The starting design is an antibody Fv that sits against the FZ domain of Drosophila melanogaster Frizzled-3, its target. Every structure and binding verdict here comes from computation rather than experiment.

Target sequence: PNGLQCQPIAVSACQGLGYNMTALPNLAGHTNQLEAELQIAKLVPLIESGCSRRARFLLCSSLFPLCTPDVPRPVAACKLLCETVRGECMENAPPELMELWPSFLNCDGLPQPEKHELCMQI

Starting design: VH: EVQLVQSGAEVKKPGESLKISCKGSGYTFTNNFIGWVRQMPGKGLEWMGDINPKYSKTTYSEKFKVQVTISADKSISTAYLQWSSLKASDTAMYYCARELNGGSSDWERVFDYWGQGTLVTVSS VL: DIVMTQTPLSLSVTPGQPASISCRSSQSTGMFIIGNDVHWYLQKPGQSPQLLIYKISNRFSGVPDRFSGSGSGTDFTLKISRVEAEDVGVYYCSQEHDSQLTFGQGTKVEIK

Backbone model:
Amino acid sequence: PNGLQCQPIAVSACQGLGYNMTALPNLAGHTNQLEAELQIAKLVPLIESGCSRRARFLLCSSLFPLCTPDVPRPVAACKLLCETVRGECMENAPPELMELWPSFLNCDGLPQPEKHELCMQI
Amino acid sequence: EVQLVQSGAEVKKPGESLKISCKGSGYTFTNNFIGWVRQMPGKGLEWMGDINPKYSKTTYSEKFKVQVTISADKSISTAYLQWSSLKASDTAMYYCARELNGGSSDWERVFDYWGQGTLVTVSS
Amino acid sequence: DIVMTQTPLSLSVTPGQPASISCRSSQSTGMFIIGNDVHWYLQKPGQSPQLLIYKISNRFSGVPDRFSGSGSGTDFTLKISRVEAEDVGVYYCSQEHDSQLTFGQGTKVEIK
């Protein structure tokens, strides 16, 4: 669109992240929240596995990046957070857990503070 | 009721190895991370690290990561803190503690139940 | 490297009077920080620490309602509305950043 339009996160599974406003399209390329909701539903087993404290934050913030008037573009999670969750959940993990990692999420594509890019950290 | 019961006090000499234990009961052991906290005599609390016993994944404090090993045996609901070579400066009270869990992946590094502590004294 | 600074380090309170303990977090990052949660513990003399408040303002089960927490950004406060004799001990705040948990240095609360 012609400008950043923030909207409330409507998907209950992704509320309570520490922010409540997001914008589309998201990191998976979704243009509405229903698409994102269907994607997050497929990721619930990973979130509920208990492999990482931050799996829900990472996955939800990838689909519902932070939107704030203070910043001209939606803000994604930092690469380091993604790598931490991936290491906790995927490395030397049982096969049933390993197959749950979403194909749209590549940690190498996420912003880094070392490159002066804005990103979310906890 | 949730309980964390630690092994008894230890008196050791520098250079000796030591492995202390923390047994959890009253809950499903693999549902919660177990952390270790040091308290030197007369001092405050210091986080040493924690372990996810479900997947045997550890996170260490940067200060302690080359000094200790954290492990768990989920078949007996027990976490461990281990030194290969003790120093006199390791003299302290060591607590294990269970991390609060709301039943989701939003686990926080906040400790809801604590063990009674294991006093480790290292002197020549 | 997050440092949690507590003030005061020692507090002497008349029973029934309020008390307030502050915890300040240092931050030295260029990141957009979300969810700066602070937790509070009490270690009574000769005992293990016990959880009082988690995630800034949530009282843990069994904690009296005279304890409350508040704060945002880098400044957080634990308040005791009416201090009782059983409230003596050392209070610690804690915060996690970048998978590193840090405790404040502690605030000793005594009854005068």

Binder residues are marked HC (heavy chain) or LC (light chain), unmarked residues belong to the target, and numbering is sequential along each chain.

The binder surrounds the target's Arg53 with salt bridges from HC Asp50 and HC Glu99 and packing from HC Phe33, HC Trp107 and HC Arg109. Other acidic side chains meet Arg54 and Arg56. CDR-H2 hydrogen-bonds to the target's backbone, while CDR-L1 covers a hydrophobic patch around Phe57, Leu66 and Met120. This design is our first baseline.

The first variant combines HC Lys54→Asn and LC Phe32→Leu. The lysine hydrogen-bonds to Ser49's backbone, and the phenylalanine rests on Leu66 and Met120. Following these changes, predicted binding is greatly reduced. No reliable pose emerges, so contacts cannot show which change is responsible.

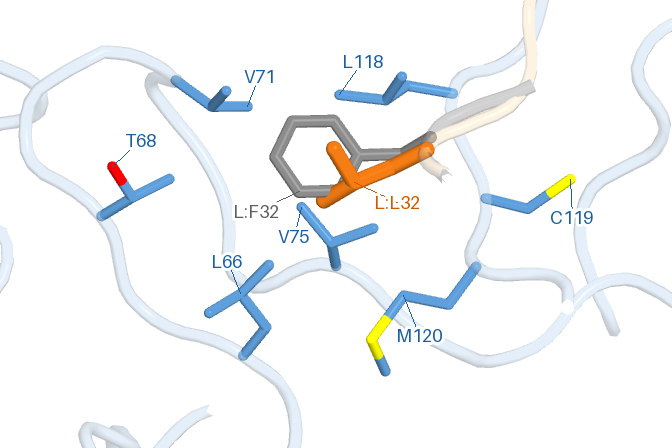
LC Phe32→Leu near Leu66 and Met120, with the old side chain gray, the new one orange and target residues blue. The close-ups each come from a single predicted structure, whose polar contacts are dashed; some don't hold up in repeat predictions, and the text doesn't count them.

Next come HC Asp106→Asn and LC Met31→Ile. The aspartate forms a salt bridge with Arg56, and the methionine touches Pro113 and Gln121. With this pair, predicted affinity stays about where it was. Isoleucine keeps both contacts, and a new hydrogen bond from HC Ser104 to Arg56 may offset the lost bridge.

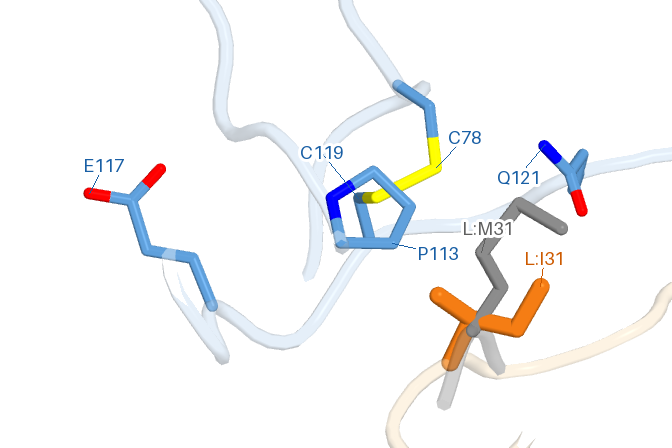
LC Met31→Ile beside Pro113 and Gln121.

HC Glu99→Trp and HC Arg109→Gln replace two partners of Arg53, one bridging it and one packed against it. With both in place, the modelled binder falls far below the baseline. Its placement is uncertain, but swapping a complementary charge for a bulky ring plausibly disrupts the Arg53 site.

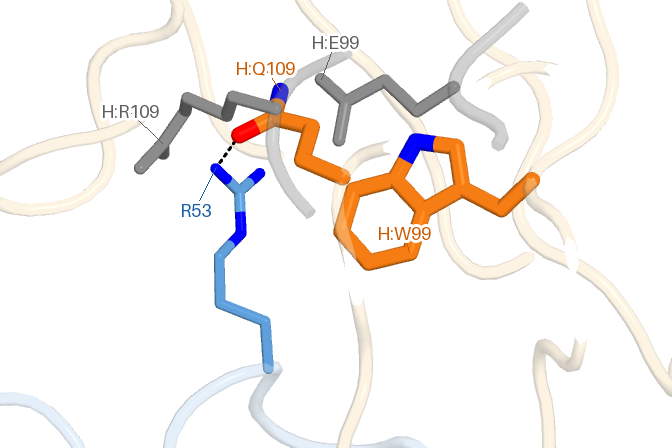
HC Glu99→Trp and HC Arg109→Gln around Arg53.

HC Asp106→Glu lengthens Arg56's partner, while LC Phe32→Ile replaces the ring on Leu66 and Met120. The computed binding call is a loss. Glutamate only grazes Arg56, and isoleucine meets Leu66, Val75 and Leu118 but leaves Met120. Either the missing bridge or the altered packing could be responsible.

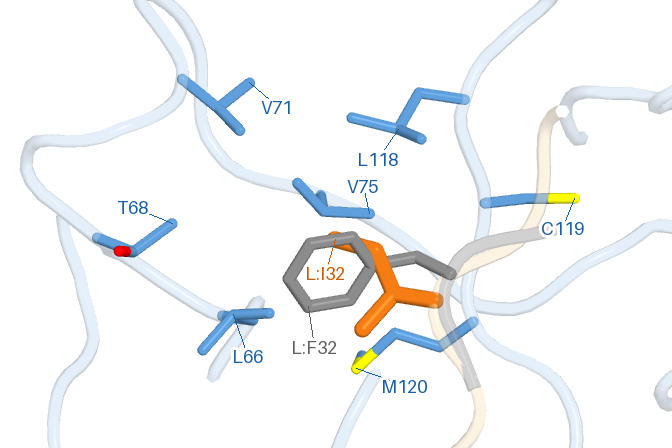
LC Phe32→Ile among Leu66, Val75, Leu118 and Met120.

HC Ser105→Asn changes a residue that brushes Arg56, and HC Trp107→Asp removes a ring lying on Gly50 and Arg53. In the model, the pair appears roughly neutral. Asparagine hydrogen-bonds to Ile47's backbone and the aspartate's backbone to Arg53, perhaps balancing hydrogen bonds lost from CDR-H2.

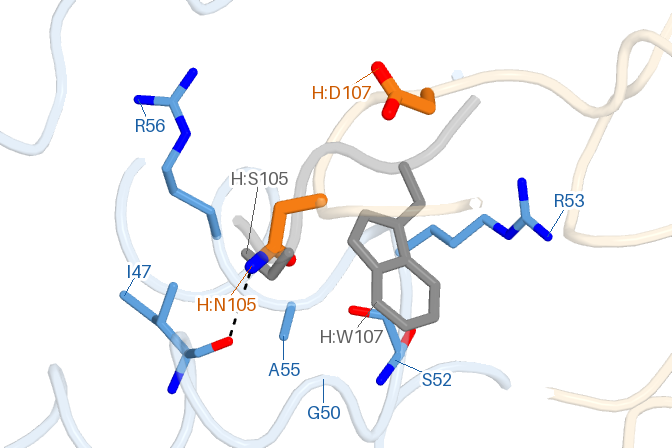
HC Ser105→Asn and HC Trp107→Asp near Ile47, Arg53 and Arg56.

HC Gly103→Trp adds bulk where there is no stable contact, and HC Glu108→Asp shortens a salt-bridge partner of Arg54. Here, predicted binding gets better, and this variant becomes the baseline. The pose shifts, with tryptophan nestling against Ala13, Ile47, Glu48 and Arg56 and hydrogen-bonding to Glu48. Aspartate loses the bridge, so the new packing is the likelier explanation, though neither change is tested alone.

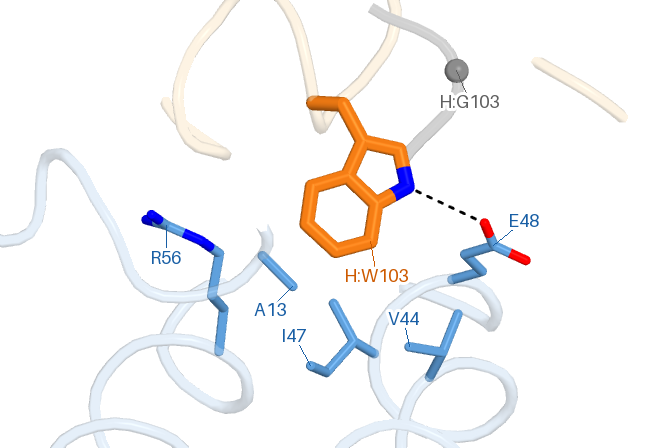
HC Gly103→Trp near Ala13, Ile47, Glu48 and Arg56, with the old binder overlaid on the new pose.

HC Lys57→Asn replaces a contact with Glu88, and LC Phe32→Tyr adds a hydroxyl to the ring now among Leu66, Val75, Leu118 and Met120. Following these changes, computed binding is reduced. In a shifted pose, asparagine scarcely reaches Asn92, and tyrosine gives up Val75 and Met120. That greasy patch may disfavor a hydroxyl.

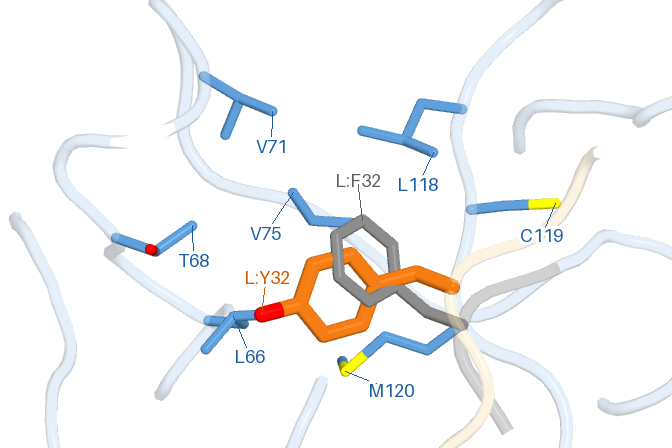
LC Phe32→Tyr near Leu66, Val75 and Leu118.

HC Asp106→Asn neutralizes Arg56's partner again, alongside LC Ile34→Val, which trims a side chain touching Gly18, Phe57 and Ile122. With these, predicted affinity falls. The salt bridge becomes a hydrogen bond, valine misses Ile122, and HC Trp103 leaves Ala13. Such small losses may add up.

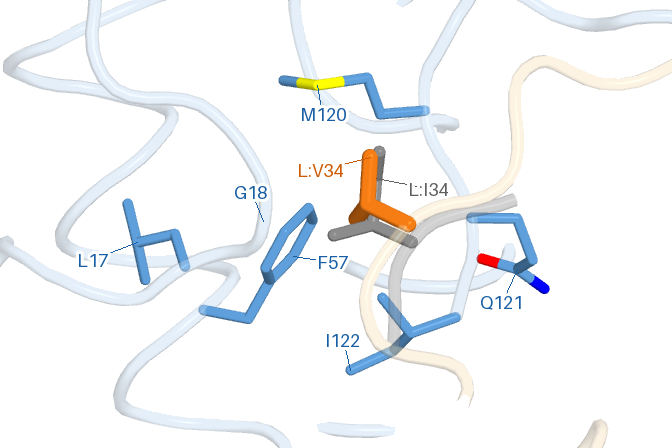
LC Ile34→Val near Gly18, Phe57 and Ile122.

LC Met31→Ile and LC Ser99→Gly replace a methionine on Gln121 and a serine skimming Arg54 and Glu88. With both in place, the modelled binder underperforms the baseline. Isoleucine touches Pro113 and Gln121, glycine makes no lasting contact, and the pose shifts. Glycine may loosen its loop, but the contacts offer no clear explanation.

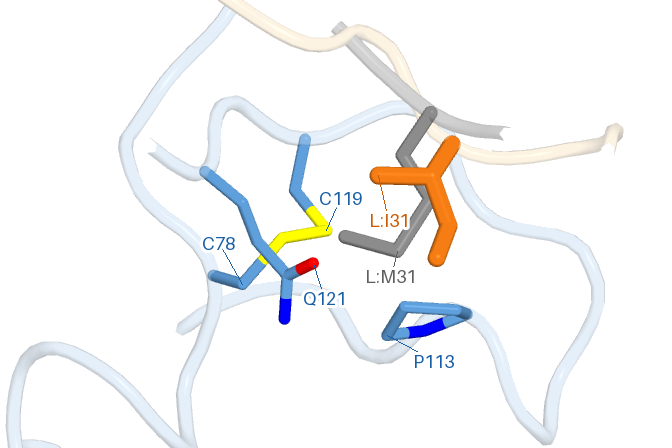
LC Met31→Ile near Pro113, Cys119 and Gln121.

LC Ile34→Pro replaces the contact with Gly18, Phe57 and Ile122, paired with LC Ser99→Gly at the interface's edge. The predicted binding call is a loss. Neither new residue holds on to the target, and LC Phe32 leaves Leu66 and Met120 as the pose moves. Proline's constrained backbone may distort CDR-L1.

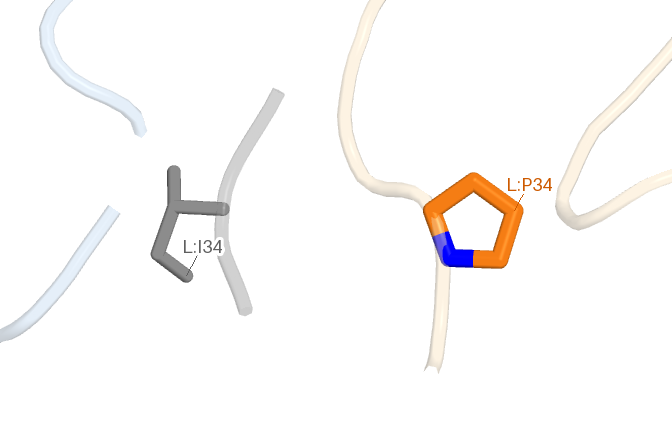
LC Ile34→Pro, with the old binder overlaid on the new pose.

HC Phe33→His changes a ring on Gly50 and Arg53, while LC Ile34→His changes the side chain on Phe57. In the model, this appears to compromise binding severely. No dependable pose is found, though histidine may be too polar for one or both packing roles.

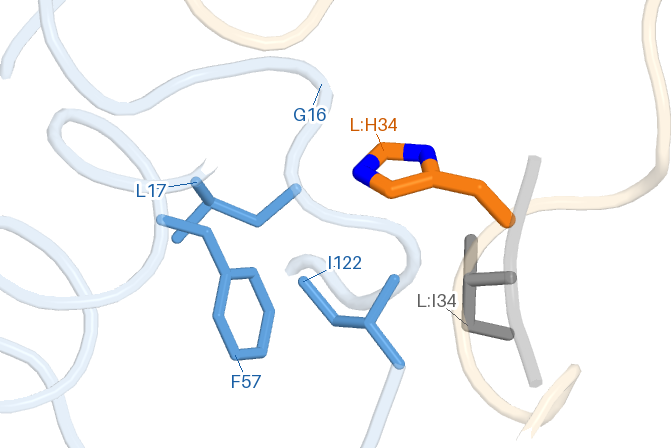
LC Ile34→His near Leu17, Phe57 and Ile122, with the old binder overlaid on the new pose.

HC Phe33→Asn and HC Trp107→Gln replace two rings flanking Arg53, the tryptophan also touching Ile47, Glu48 and Arg56. For this pair, predicted binding gets much worse, and the pose is unresolved. Since HC position 107 has already tolerated aspartate, suspicion leans toward losing the phenylalanine.

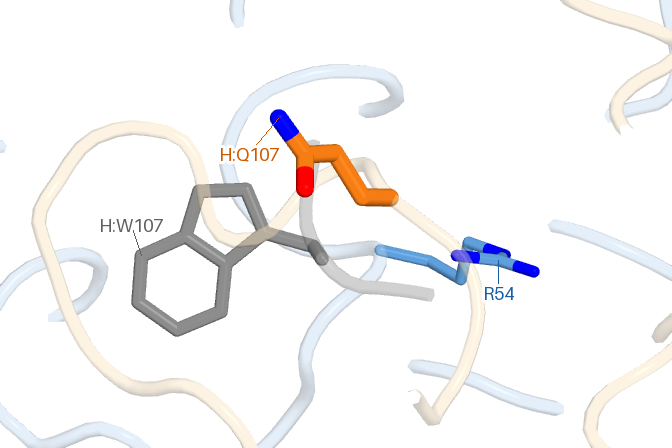
HC Trp107→Gln near Arg54, with the old binder overlaid on the new pose.

HC Lys54→Arg replaces a lysine that now lacks a stable contact, and LC Met31→Pro removes packing on Gln121. Following these changes, predicted binding is enhanced, and both join the baseline. Arginine and HC Tyr55 hydrogen-bond to Ser49's backbone, while proline has no consistent partner. The restored bonds may help, as might a stiffer CDR-L1.

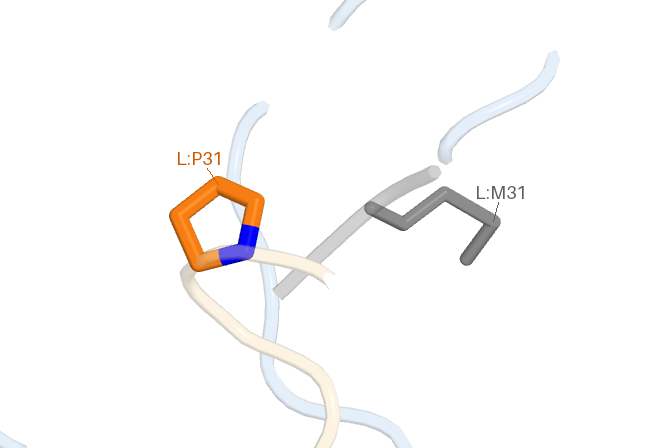
LC Met31→Pro, with the old binder overlaid on the new pose.

HC Gly102→Leu enlarges a residue with no regular contact, while HC Trp107→Gly removes the ring on Ile47, Arg53 and Arg56. Computed affinity stays about level, so neither is kept. Leucine leans on Arg53, possibly compensating for the ring, and glycine preserves a backbone hydrogen bond to Arg53.

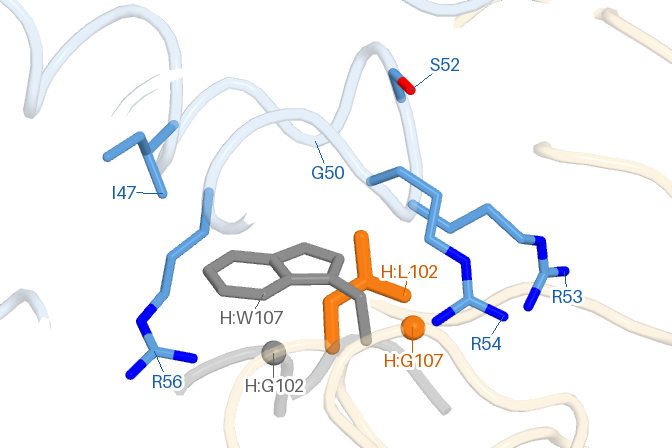
HC Gly102→Leu and HC Trp107→Gly near Ile47, Arg53 and Arg56.

HC Trp103→Tyr shrinks the ring on Ala13, Ile47, Glu48 and Arg56, and HC Trp107→Gly again removes the ring by Arg53. With both in place, the modelled binder trails the baseline. Tyrosine keeps only Ile47, and glycine hardly reaches Arg53 or Arg54. The smaller ring probably covers this surface less well.

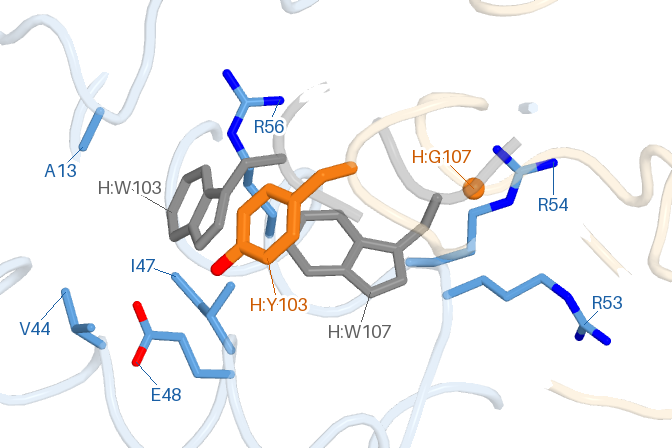
HC Trp103→Tyr and HC Trp107→Gly near Ala13, Ile47 and Arg53.

HC Lys57→His replaces a residue bridging Glu88 and touching Asn92, while HC Trp107→Tyr alters the ring on Ile47, Arg53 and Arg56. The computed call is a loss. Histidine hydrogen-bonds to the backbone around Glu88, and tyrosine lies against Arg53, Arg54 and Ile122. The lost bridge may matter, as may HC Trp103 losing Ala13 and its bond to Glu48.

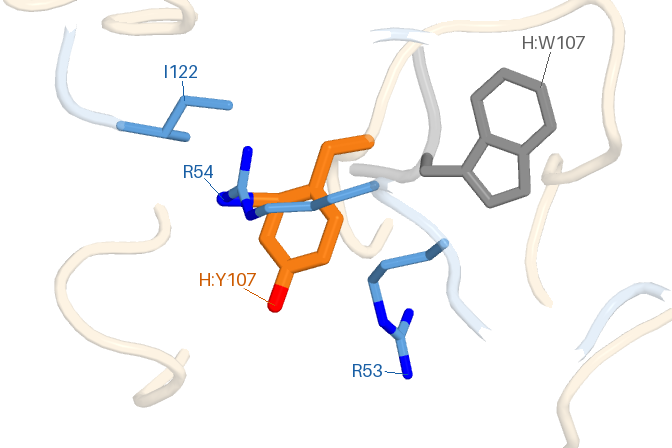
HC Trp107→Tyr near Arg53, Arg54 and Ile122, with the old binder overlaid on the new pose.

HC Asp106→Asn and HC Trp107→Gly together remove the charge facing Arg56 and the ring beside Arg53. In the model, they appear to boost binding slightly, and both enter the baseline. Asparagine hydrogen-bonds to Arg56 and Leu17's backbone, and both new residues bond to Arg54 through their own backbones. Neither change brought a gain in its other pairings, so glycine may be letting asparagine settle in.

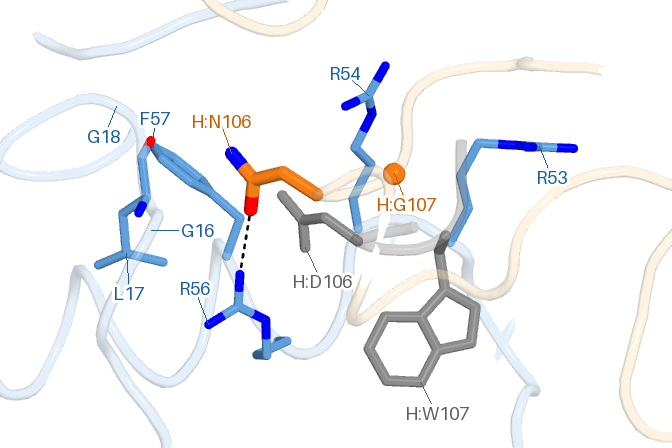
HC Asp106→Asn and HC Trp107→Gly near Leu17, Arg54 and Arg56.

LC Ile34→Val trims the side chain on Phe57 and Ile122, while LC Ser99→Asp adds charge at a position without stable contacts. This time, predicted binding stays about the same, and the baseline stands. Valine holds Phe57 and picks up Met120, which may explain the tolerance, even though aspartate sits near the like-charged Glu88.

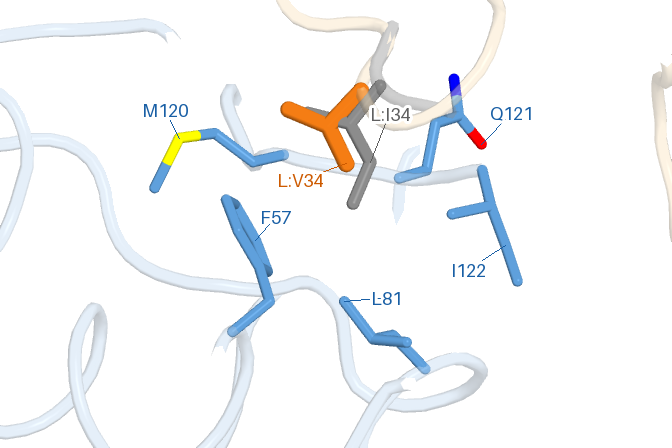
LC Ile34→Val near Phe57, Met120 and Ile122.

The best design overall carries HC Lys54→Arg, HC Gly103→Trp, HC Asp106→Asn, HC Trp107→Gly, HC Glu108→Asp and LC Met31→Pro. It is predicted to bind far better than the start, with a confidently modelled interface.

Final design: VH: EVQLVQSGAEVKKPGESLKISCKGSGYTFTNNFIGWVRQMPGKGLEWMGDINPRYSKTTYSEKFKVQVTISADKSISTAYLQWSSLKASDTAMYYCARELNGWSSNGDRVFDYWGQGTLVTVSS VL: DIVMTQTPLSLSVTPGQPASISCRSSQSTGPFIIGNDVHWYLQKPGQSPQLLIYKISNRFSGVPDRFSGSGSGTDFTLKISRVEAEDVGVYYCSQEHDSQLTFGQGTKVEIK

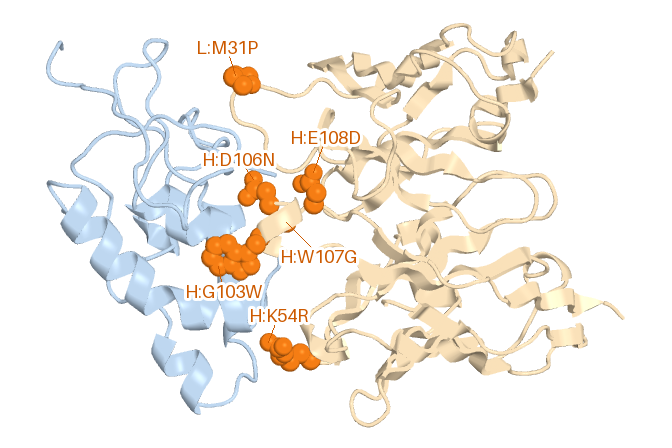
The whole final complex, with the target pale blue, the binder pale orange and changed side chains as orange spheres.

So what does this target want? The predictions favor acidic partners for two of its arginines: HC Asp50 and HC Glu99 for Arg53, with the HC Phe33 ring alongside, and HC Asp108 and LC Glu96 for Arg54. They favor a large aromatic at HC 103, spanning Ala13, Ile47 and Arg56. Arg56 can do without a salt bridge when HC Asn106 and HC Gly107 supply a network of hydrogen bonds.

Around that center, they favor hydrogen-bond donors at HC 52, 54, 55 and 57 for the target's exposed backbone. In CDR-L1, they favor phenylalanine at LC 32 and a branched hydrophobe at LC 34, packing on the hydrophobic patch while their backbones pair with Gln121.

The predictions argue against polar replacements at HC 33, a bulky ring in place of HC Glu99, shorter side chains at HC 54 or 57, a smaller ring at HC 103, replacing LC Phe32, proline or histidine at LC 34, and glycine at LC 99. Because every change comes in a pair, each single-position preference remains an inference.